# Fitting a nanobody to a bleomycin resistance protein

A protein surface that mixes aromatic and aliphatic side chains with charged loops poses a double problem: a binder must cover the nonpolar groups without stranding the polar ones away from water. The site examined here, on a bleomycin resistance protein from Bacteroidota, is such a surface. The binder is a 119-residue nanobody with three binding loops, CDR1, CDR2 and CDR3. All structures and binding outcomes are computed, and none is measured.

Target sequence: MQFLSLRPFIPSGKNFQWSKEFFQEIGFNCTWDMGGYAGFENGNCKFILQDYDQKEFAENLMITVNVPDIVAFRTALLEKQFPQKFGIRMGEISDQPYGREVNIIDLAGVCWHFVE

Starting nanobody: EVQLVESGGGVVQPGGSLRLSCAASGFISSGNIYYWYRQAAGIERELIASINHRGSSRYVDSVKGRFTISRDNSENTMYLQMNSLRAEDTGLYYCATMSHDDDRLTLVWGQGTLVTVSS

Predicted starting complex, target first:
């Protein structure tokens, strides 16, 4: 048996449209939108953004996304003033056993690990 | 399987009111969003209202102030209160929600309930 894809449903937090902009500016592409659900992808990294605001669920969810160059990734977001624009926390680059990473807490409270 | 059954349609004069119901059965996530669509003859279904898990609602401009969507989570039922009805509101009204059965990306629909506004 071969699995073709995996797409989690990710809560948007209170503002679905603003959350769409957040993920587009990180580098995902919105490929469809059906009013409260929207498909996002970049390469093989896919998820469905859901108009859903549940803090306890979001704060217990973590996602890892591998990127080819964590310094370039973080620098690009800082040049856009991404953390200030969205009022979110973006970590510094840290060394981990699985690679260098930057953590971003999204608008719903989900922790995204971007790992080189 | 999720199933939706609409009811409450009928014939009403312009300026009148109707209340549509949508009873849901099967497994439905607490985070599901419910929708009302309508379809006039020869036209694609159009979204007219939605309501999220917290009861926050959105409407297209043509029904704003006249229609009210609501939900009763204890009864798995959604409602559309339609006031000040106009001839152009005539059509088949469908409720919809995200399927959580075998279909990854599809809305499930009811069979529709017919609303006719005529004098």
């Amino acid at each position: 048996m071969q699995f073709l894809s995996l797409r989690p449903f990710i809560p948007s937090g209170k503002n679905f449209q603003w959350s769409k902009e957040f993920f587009q500016e990180i580098g995902f592409n919105c490929t469809w939108d059906m009013g409260g659900y929207a498909g996002f992808e970049n390469g093989n990294c896919k998820f469905i953004l859901q108009d859903y605001d549940q803090k306890e669920f979001a704060e217990n969810l973590m996602i890892t996304v591998n990127v080819p160059d964590i310094v370039a990734f973080r620098t690009a977001l800082l040049e856009k003033q991404f953390p200030q624009k969205f009022g979110i926390r973006m970590g510094e680059i840290s060394d981990q056993p699985y690679g260098r990473e930057v953590n971003i807490i999204d608008l719903a409270g989900v922790c995204w690990h971007f790992v080189e | 399987e999720v199933q939706l059954v609409e009811s409450g349609g009928g014939v009403v004069q312009p300026g009148g009111s109707l209340r549509l119901s949508c009873a849901a059965s099967g497994f439905i996530s607490s985070g599901n969003i419910y929708y009302w669509y309508r379809q006039a003859a020869g036209i694609e279904r159009e979204l007219i209202a939605s309501i999220n898990h917290r009861g926050s609602s959105r409407y297209v401009d043509s029904v704003k102030g006249r229609f009210t969507i609501s939900r009763d989570n204890s009864e798995n039922t959604m409602y559309l209160q339609m006031n000040s009805l106009r001839a152009e509101d005539t059509g088949l009204y469908y409720c919809a929600t995200m399927s959580h059965d075998d279909d990854r990306l599809t809305l499930v629909w009811g069979q529709g309930t017919l609303v006719t506004v005529s004098s």

Residues are numbered sequentially along each chain, not by an antibody convention. Each step applies script-chosen mutations to the incumbent, the best nanobody so far.

## Step 1: G31→L/L105→M

The starting nanobody has no reliable pose on the target, so neither G31 in CDR1 nor L105 in CDR3 has assignable contacts. With G31→L/L105→M, the modelled association with the target seems to deteriorate. The variant cannot be placed reliably either, and the starting design stays.

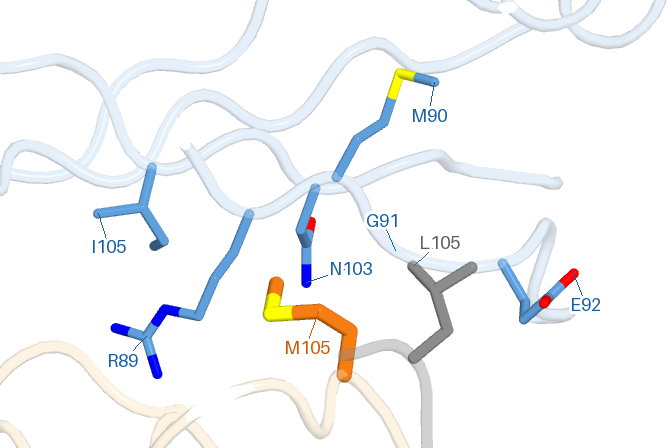
L105→M near target R89, M90, E92 and I105, with the old binder laid onto the new pose, the old side chain gray, the new one orange and target residues blue. Throughout, dashed lines are the polar contacts of just the one model drawn; the description keeps to bonds found in a majority of the models.

## Step 2: L105→M/L107→P

Two CDR3 leucines, both without known partners, become methionine and proline. With L105→M/L107→P, the predicted affinity for the target falls. The pose remains uncertain, so contacts cannot explain the loss, and the pair is dropped.

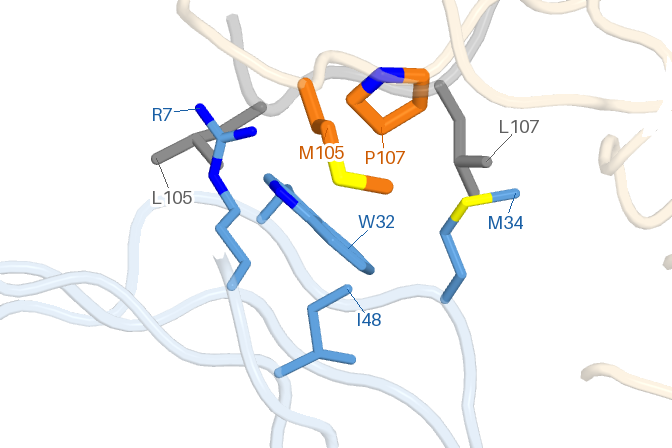
L105→M/L107→P beside target R7, W32, M34 and I48, with the old binder laid onto the new pose.

## Step 3: N32→F/L105→M

The same methionine now accompanies a phenylalanine in place of CDR1 N32, whose contacts are also undefined. For the binder in complex with the target, N32→F/L105→M is predicted to be an affinity-reducing change. No dependable pose emerges. L105→M is common to all three losses but is never tested alone, so its share is unknown.

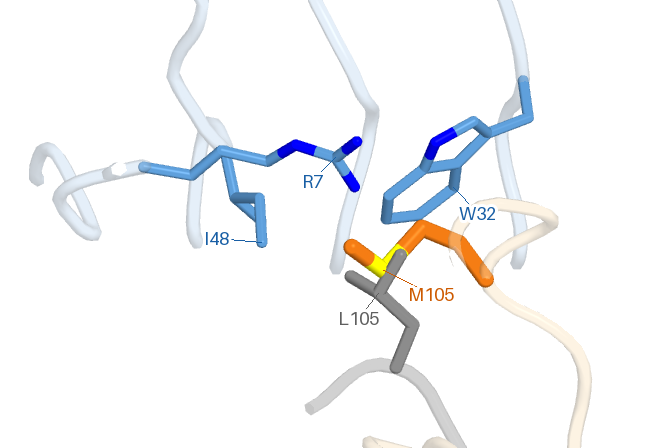
L105→M with target R7, W32 and I48.

## Step 4: H53→P/T106→V

H53 in CDR2 becomes proline and T106 in CDR3 becomes valine, again with no established contacts beforehand. The modelled interface after H53→P/T106→V is plausibly less stable. The binding geometry is still unresolved, and the starting design remains the incumbent.

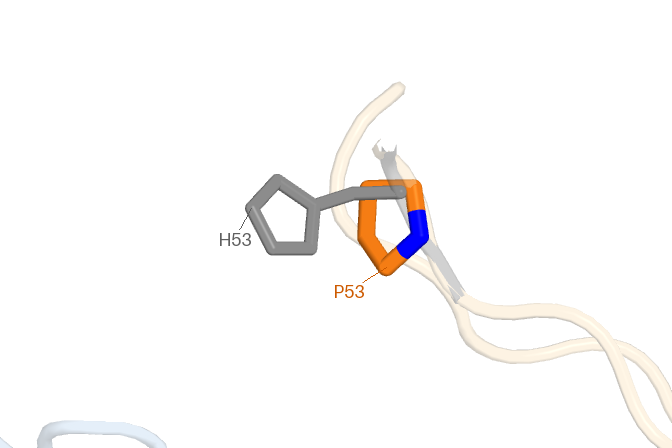
H53→P, with the old binder laid onto the new pose and no target residue near enough to draw.

## Step 5: R54→G/T106→V

T106→V returns with glycine replacing CDR2 R54, and neither old residue has a defined partner. According to the prediction, this variant binds the target better than the incumbent, and both mutations are carried forward.

A credible pose now appears, although neither G54 nor V106 touches the target consistently. The benefit may be indirect: glycine removes a bulky, charged side chain and permits backbone angles that could help CDR2 settle. This step does not separate the two mutations.

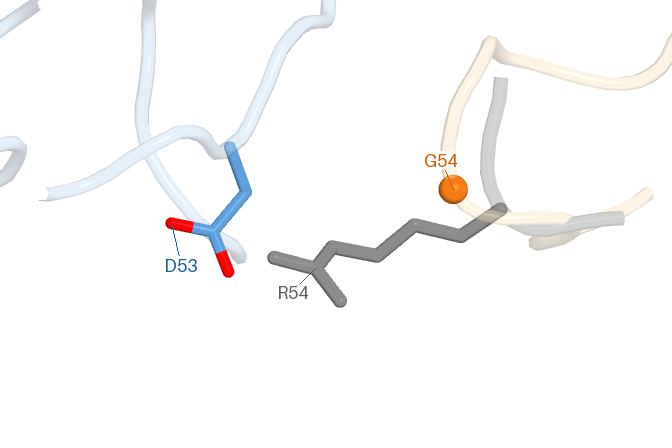
R54→G near target D53.

## Step 6: N32→F/R58→K

In the new incumbent, binder N32 grazes target Y37 and Q50, while CDR2 R58 forms a salt bridge with target D51. With N32→F/R58→K, the computed association seems to deteriorate. The variant loses its well-defined pose and is set aside. A phenyl ring may be too large for the space beside target Y37, though the lysine could also contribute.

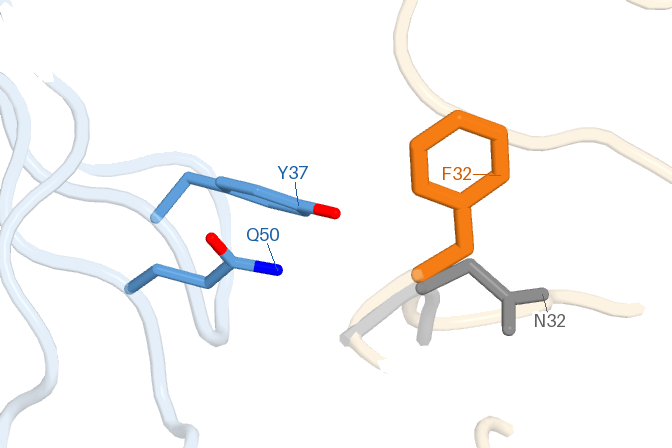
N32→F with target Y37 and Q50.

## Step 7: R58→K/D101→A

Lysine again replaces the arginine paired with target D51, and alanine replaces CDR3 D101, which has no lasting contact. With R58→K/D101→A, the predicted affinity stays about where it was.

Neither new residue engages the target steadily, and binder I33 no longer rests against target D51. The salt bridge therefore seems dispensable here, unless removing the negative charge at binder position 101 offsets its loss. The incumbent is retained.

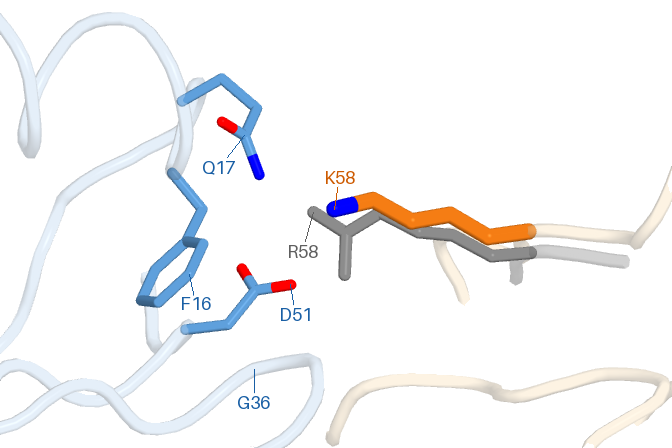
R58→K with target F16, Q17, G36 and D51.

## Step 8: R58→K/L105→M

Binder R58 pairs with target D51, and binder L105 lies against target F9 and W32. In the modelled complex, R58→K/L105→M is roughly an affinity-neutral change.

K58 only brushes target D51, while M105 keeps both aromatic partners and also reaches target Y37 and I48. The wider contact brings no evident net gain, perhaps because a flexible methionine costs more to immobilize than leucine. Neither mutation is kept.

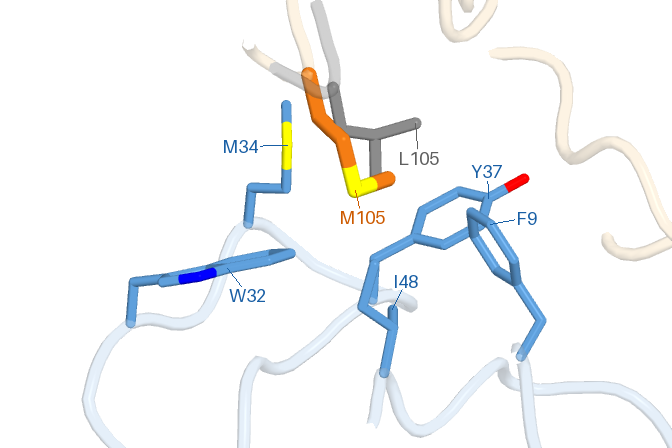
L105→M among target F9, W32, M34, Y37 and I48.

## Step 9: S30→G/N52→S

The backbone of CDR1 S30 hydrogen-bonds to target Q50, and CDR2 N52 both lies against and hydrogen-bonds to target D51. The predicted interface after S30→G/N52→S is plausibly far less stable.

The variant has no trustworthy pose and is discarded. Serine may be too short to reach target D51, and glycine may loosen the backbone that meets target Q50, so neighbouring polar anchors could weaken together.

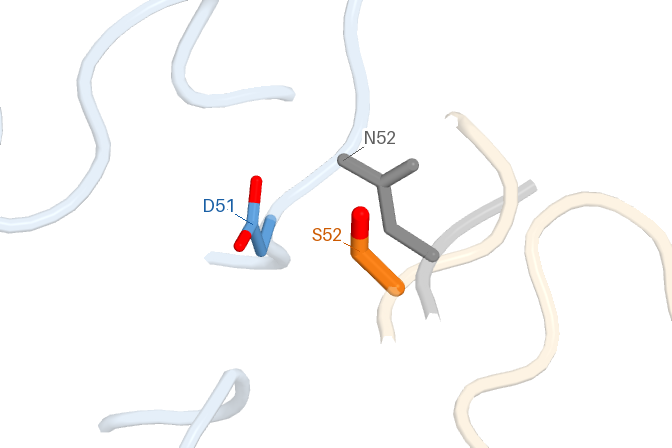
N52→S beside target D51.

## Step 10: N32→L/D103→R

Leucine replaces binder N32, which lightly touches target Y37 and Q50, and arginine replaces CDR3 D103, which has no persistent partner. According to the prediction, the variant binds worse than the incumbent.

Its placement becomes uncertain. Both larger nonpolar residues tried at binder position 32 accompany losses, which suggests a preference for something small or polar, but the charge reversal at 103 could equally be responsible here.

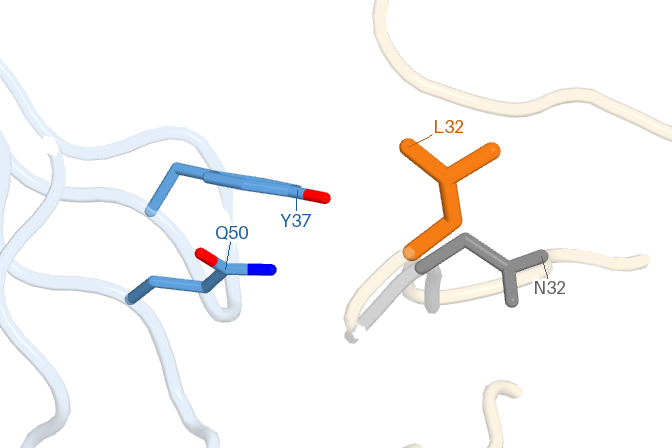
N32→L with target Y37 and Q50.

## Step 11: H53→P/M98→A

Binder H53 sits against target Y52, and CDR3 M98 against target M34 and Y37. With H53→P/M98→A, the modelled association seems to improve, and the variant becomes the incumbent.

P53 and A98 keep those partners, while contacts shift around them. Binder I33 leaves target D51, settles against target Q50 and gains a backbone hydrogen bond to target Y37. Binder Y35 meets target M34, and binder N52 gives up its hydrogen bond to the target D51 side chain.

The small alanine may let CDR1 approach more closely, and proline may stiffen CDR2 while offering its ring to the tyrosine. Neither earns sole credit, and H53→P is also part of the loss in step 4, in a different background.

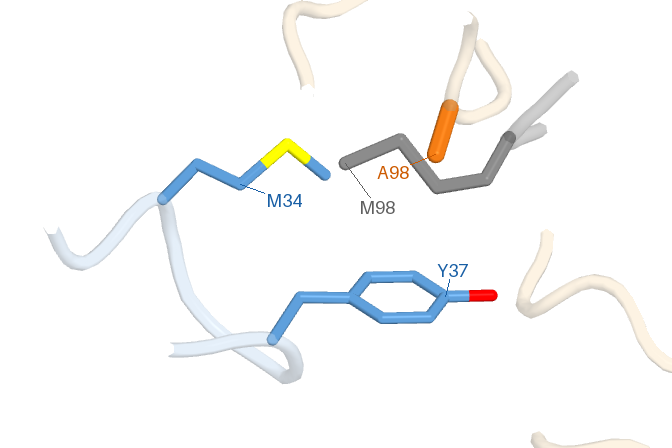
M98→A with target M34 and Y37.

## Step 12: A98→V/H100→Y

Binder A98 contacts target M34 and Y37, and CDR3 H100 skims target R7 and F9. With A98→V/H100→Y, the predicted affinity falls sharply.

V98 keeps the same partners and Y100 leans on target F9, but binder D103 and R104 both lose hold of target W32. Binder Y35 slides from the side chain of target M34 to its backbone and to G35. Added bulk at either position probably displaces the loops, at a cost the new aromatic contact cannot repay. The incumbent stands.

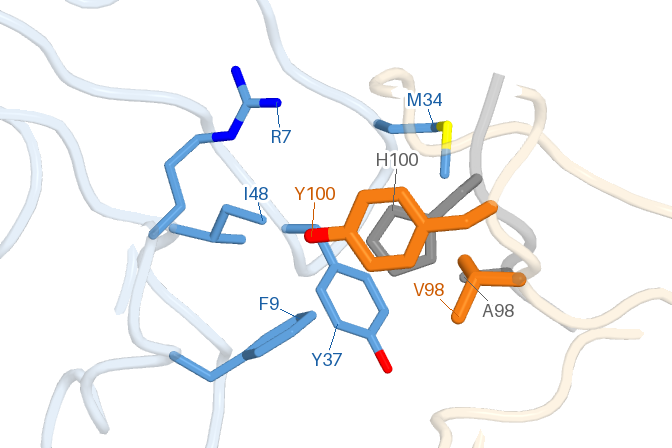
A98→V/H100→Y with target R7, F9, M34, Y37 and I48.

## Step 13: R58→N/R104→V

Binder R58 now hydrogen-bonds to the backbone of target K14 as well as pairing with D51, and CDR3 R104 lies along target W32. For the complex, R58→N/R104→V is predicted to be a strongly affinity-reducing change.

V104 still touches target W32, but N58 loses both polar interactions and scarcely reaches target D51. Binder Y35 shifts from target M34 to G35. Since step 7 loses the salt bridge without a net penalty, the cause may instead involve the backbone bond, the removal of two positive charges or poorer coverage of the tryptophan. Both arginines stay.

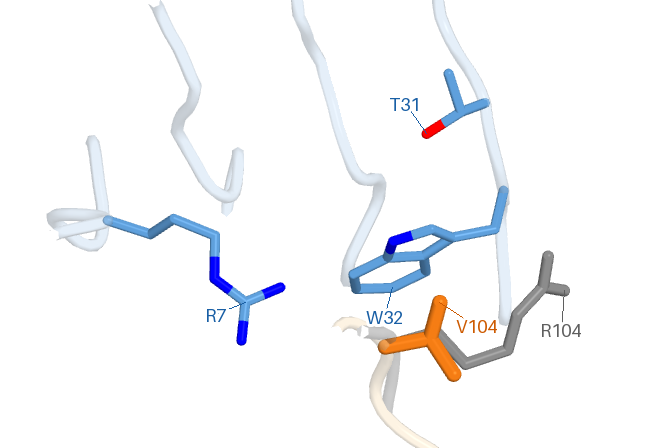
R104→V with target R7, T31 and W32.

## Step 14: R58→K/V106→T

Lysine replaces binder R58, the partner of target K14 and D51, while binder V106, at the fringe of target M34, reverts to threonine. The computed interface after R58→K/V106→T is plausibly as stable as before.

K58 keeps the salt bridge without the backbone bond, and T106 remains marginal. This hints that R54→G matters more than the valine in step 5, although the backgrounds differ. The incumbent is unchanged.

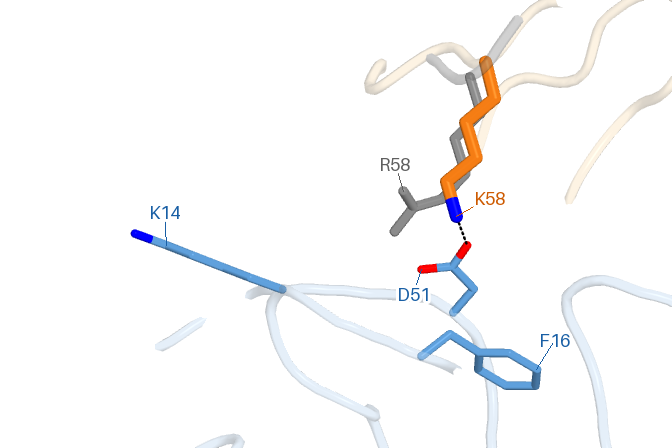
R58→K with target K14, F16 and D51.

## Step 15: N52→I/D103→I

Binder N52 hydrogen-bonds to the backbone of target D51, and the backbone of binder D103 bonds to target R7 and W32. Both become isoleucine. According to the prediction, this variant binds far worse than the incumbent.

No reliable pose survives. An isoleucine side chain cannot replace the hydrogen bond of asparagine, and its branching may distort the loop at position 103. Either effect could account for the loss.

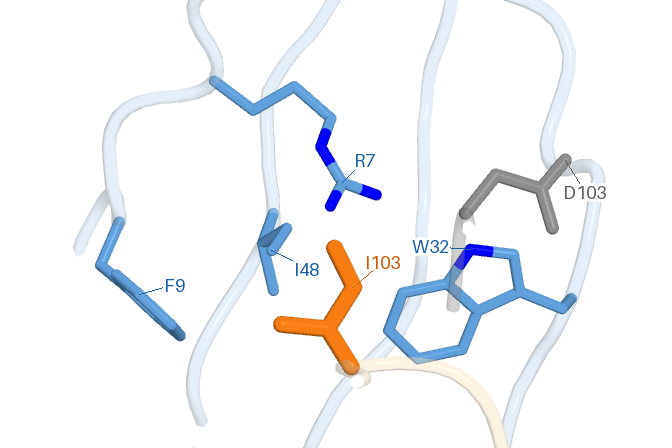
D103→I near target R7, F9, W32 and I48, with the variant laid onto the earlier design's pose.

## Step 16: H100→F/L105→M

Binder H100 makes glancing contact with target R7 and F9, while binder L105 nestles among target F9, W32 and Y37. With H100→F/L105→M, the predicted association seems to deteriorate.

F100 meets target I48 and M105 adds target M34 and I48, but binder I33 parts from target Q50. As in step 12, a larger ring at position 100 may disturb the fit elsewhere, though the methionine cannot be excluded. The pair is not adopted.

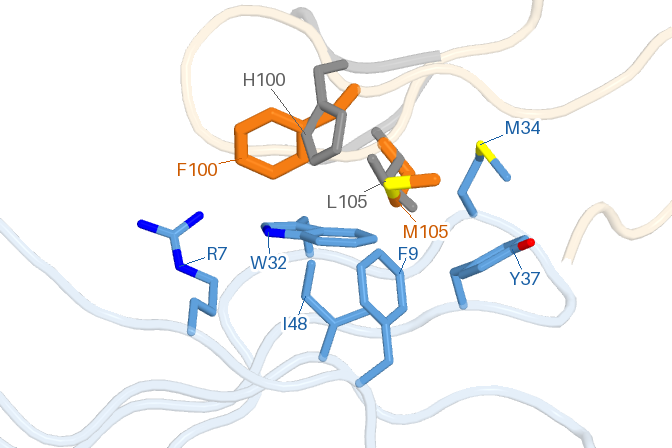
H100→F/L105→M with target R7, F9, W32, M34, Y37 and I48.

## Step 17: D103→E/L105→Q

Binder D103, whose backbone bonds to target R7 and W32, is lengthened to glutamate. Binder L105, against target F9, W32 and Y37, becomes glutamine. With these mutations, the computed affinity falls steeply.

The nanobody can no longer be positioned with confidence, and the incumbent stays. A likely reason is the cost of burying a polar amide among aromatic rings, although this step alone cannot clear the glutamate.

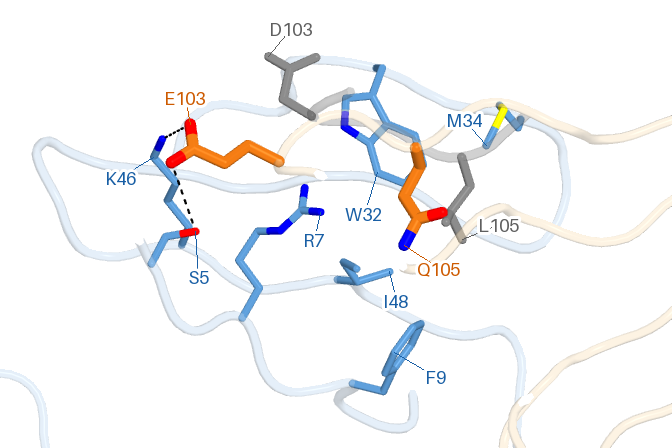
D103→E/L105→Q with target R7, F9, W32, M34, K46 and I48.

## Step 18: I33→V/H100→Y

CDR1 I33 fits against target G36, Y37 and Q50 and bonds to Y37 through its backbone, while binder H100 just reaches target R7 and F9. For the complex, I33→V/H100→Y is predicted to be a strongly affinity-reducing change.

The pose becomes indeterminate, and the variant is dropped. Valine may underfill the space that isoleucine occupies, but H100→Y also features in the large loss of step 12, so the cause stays open.

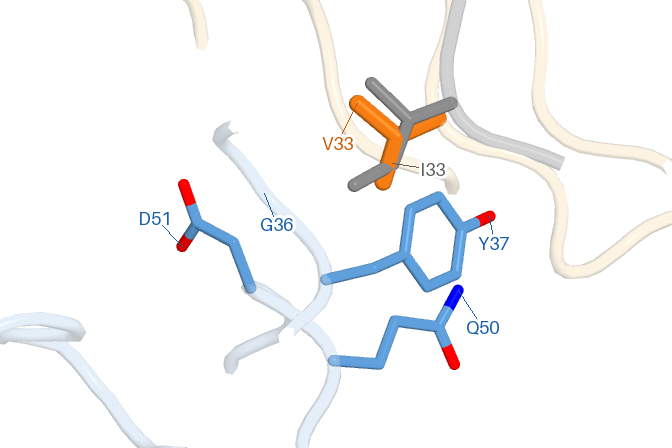
I33→V with target G36, Y37, Q50 and D51.

## Step 19: D103→E/L107→P

Glutamate again replaces binder D103, with its backbone bonds to target R7 and W32, and proline replaces CDR3 L107, which rests on target M34. The modelled interface after D103→E/L107→P is plausibly more stable, and both mutations are kept.

E103 and P107 preserve the same interactions, so contacts do not explain the gain. Proline may brace CDR3 in this pose, an advantage not apparent in the unsettled background of step 2, or glutamate may better complement nearby target R7 and K46. Its acceptance here points to L105→Q as the likelier liability in step 17.

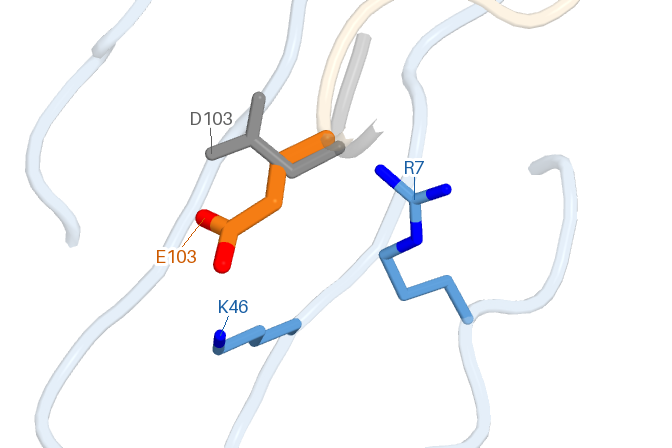
D103→E with target R7 and K46.

## The resulting nanobody

The design from step 19 is the best overall and carries H53→P/R54→G/M98→A/D103→E/T106→V/L107→P. It is predicted to bind far better than the starting nanobody, with moderate confidence in the modelled interface.

Final sequence: EVQLVESGGGVVQPGGSLRLSCAASGFISSGNIYYWYRQAAGIERELIASINPGGSSRYVDSVKGRFTISRDNSENTMYLQMNSLRAEDTGLYYCATASHDDERLVPVWGQGTLVTVSS

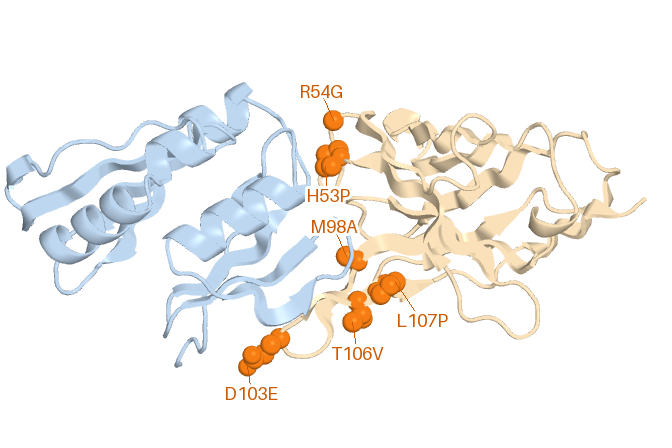
The whole final complex, with the target pale blue, the binder pale orange and the side chains that differ from the start as orange spheres.

## What this target wants from a binder

The predictions favor compact nonpolar side chains over the patch formed by target F9, W32, M34 and Y37. Binder L105 spans this patch, supported by a small A98, by P107 and Y35 on target M34, and by the long R104 side chain on target W32. Binder I33 covers target G36, Y37 and Q50, and P53 meets target Y52.

Around that core, they favor preserving polar anchors. The backbones of binder G31, I33 and E103 bond to target Q50, Y37, and R7 and W32, respectively. Binder Y35 and N52 supply hydrogen bonds to the target backbone at G35 and D51. Position 58 suits arginine or lysine near target D51, position 103 an acidic residue, and position 54 apparently glycine.

Because every mutation is tested in a pair, the warnings are inferences. The predictions disfavor a polar residue at binder position 105, larger rings at 100, more bulk at 32, valine at 33 or 98, glycine at 30, replacement of N52, and removal of both positive charges at 58 and 104. They favor a close fit that keeps all three loops seated over added hydrophobic contact that displaces its neighbours.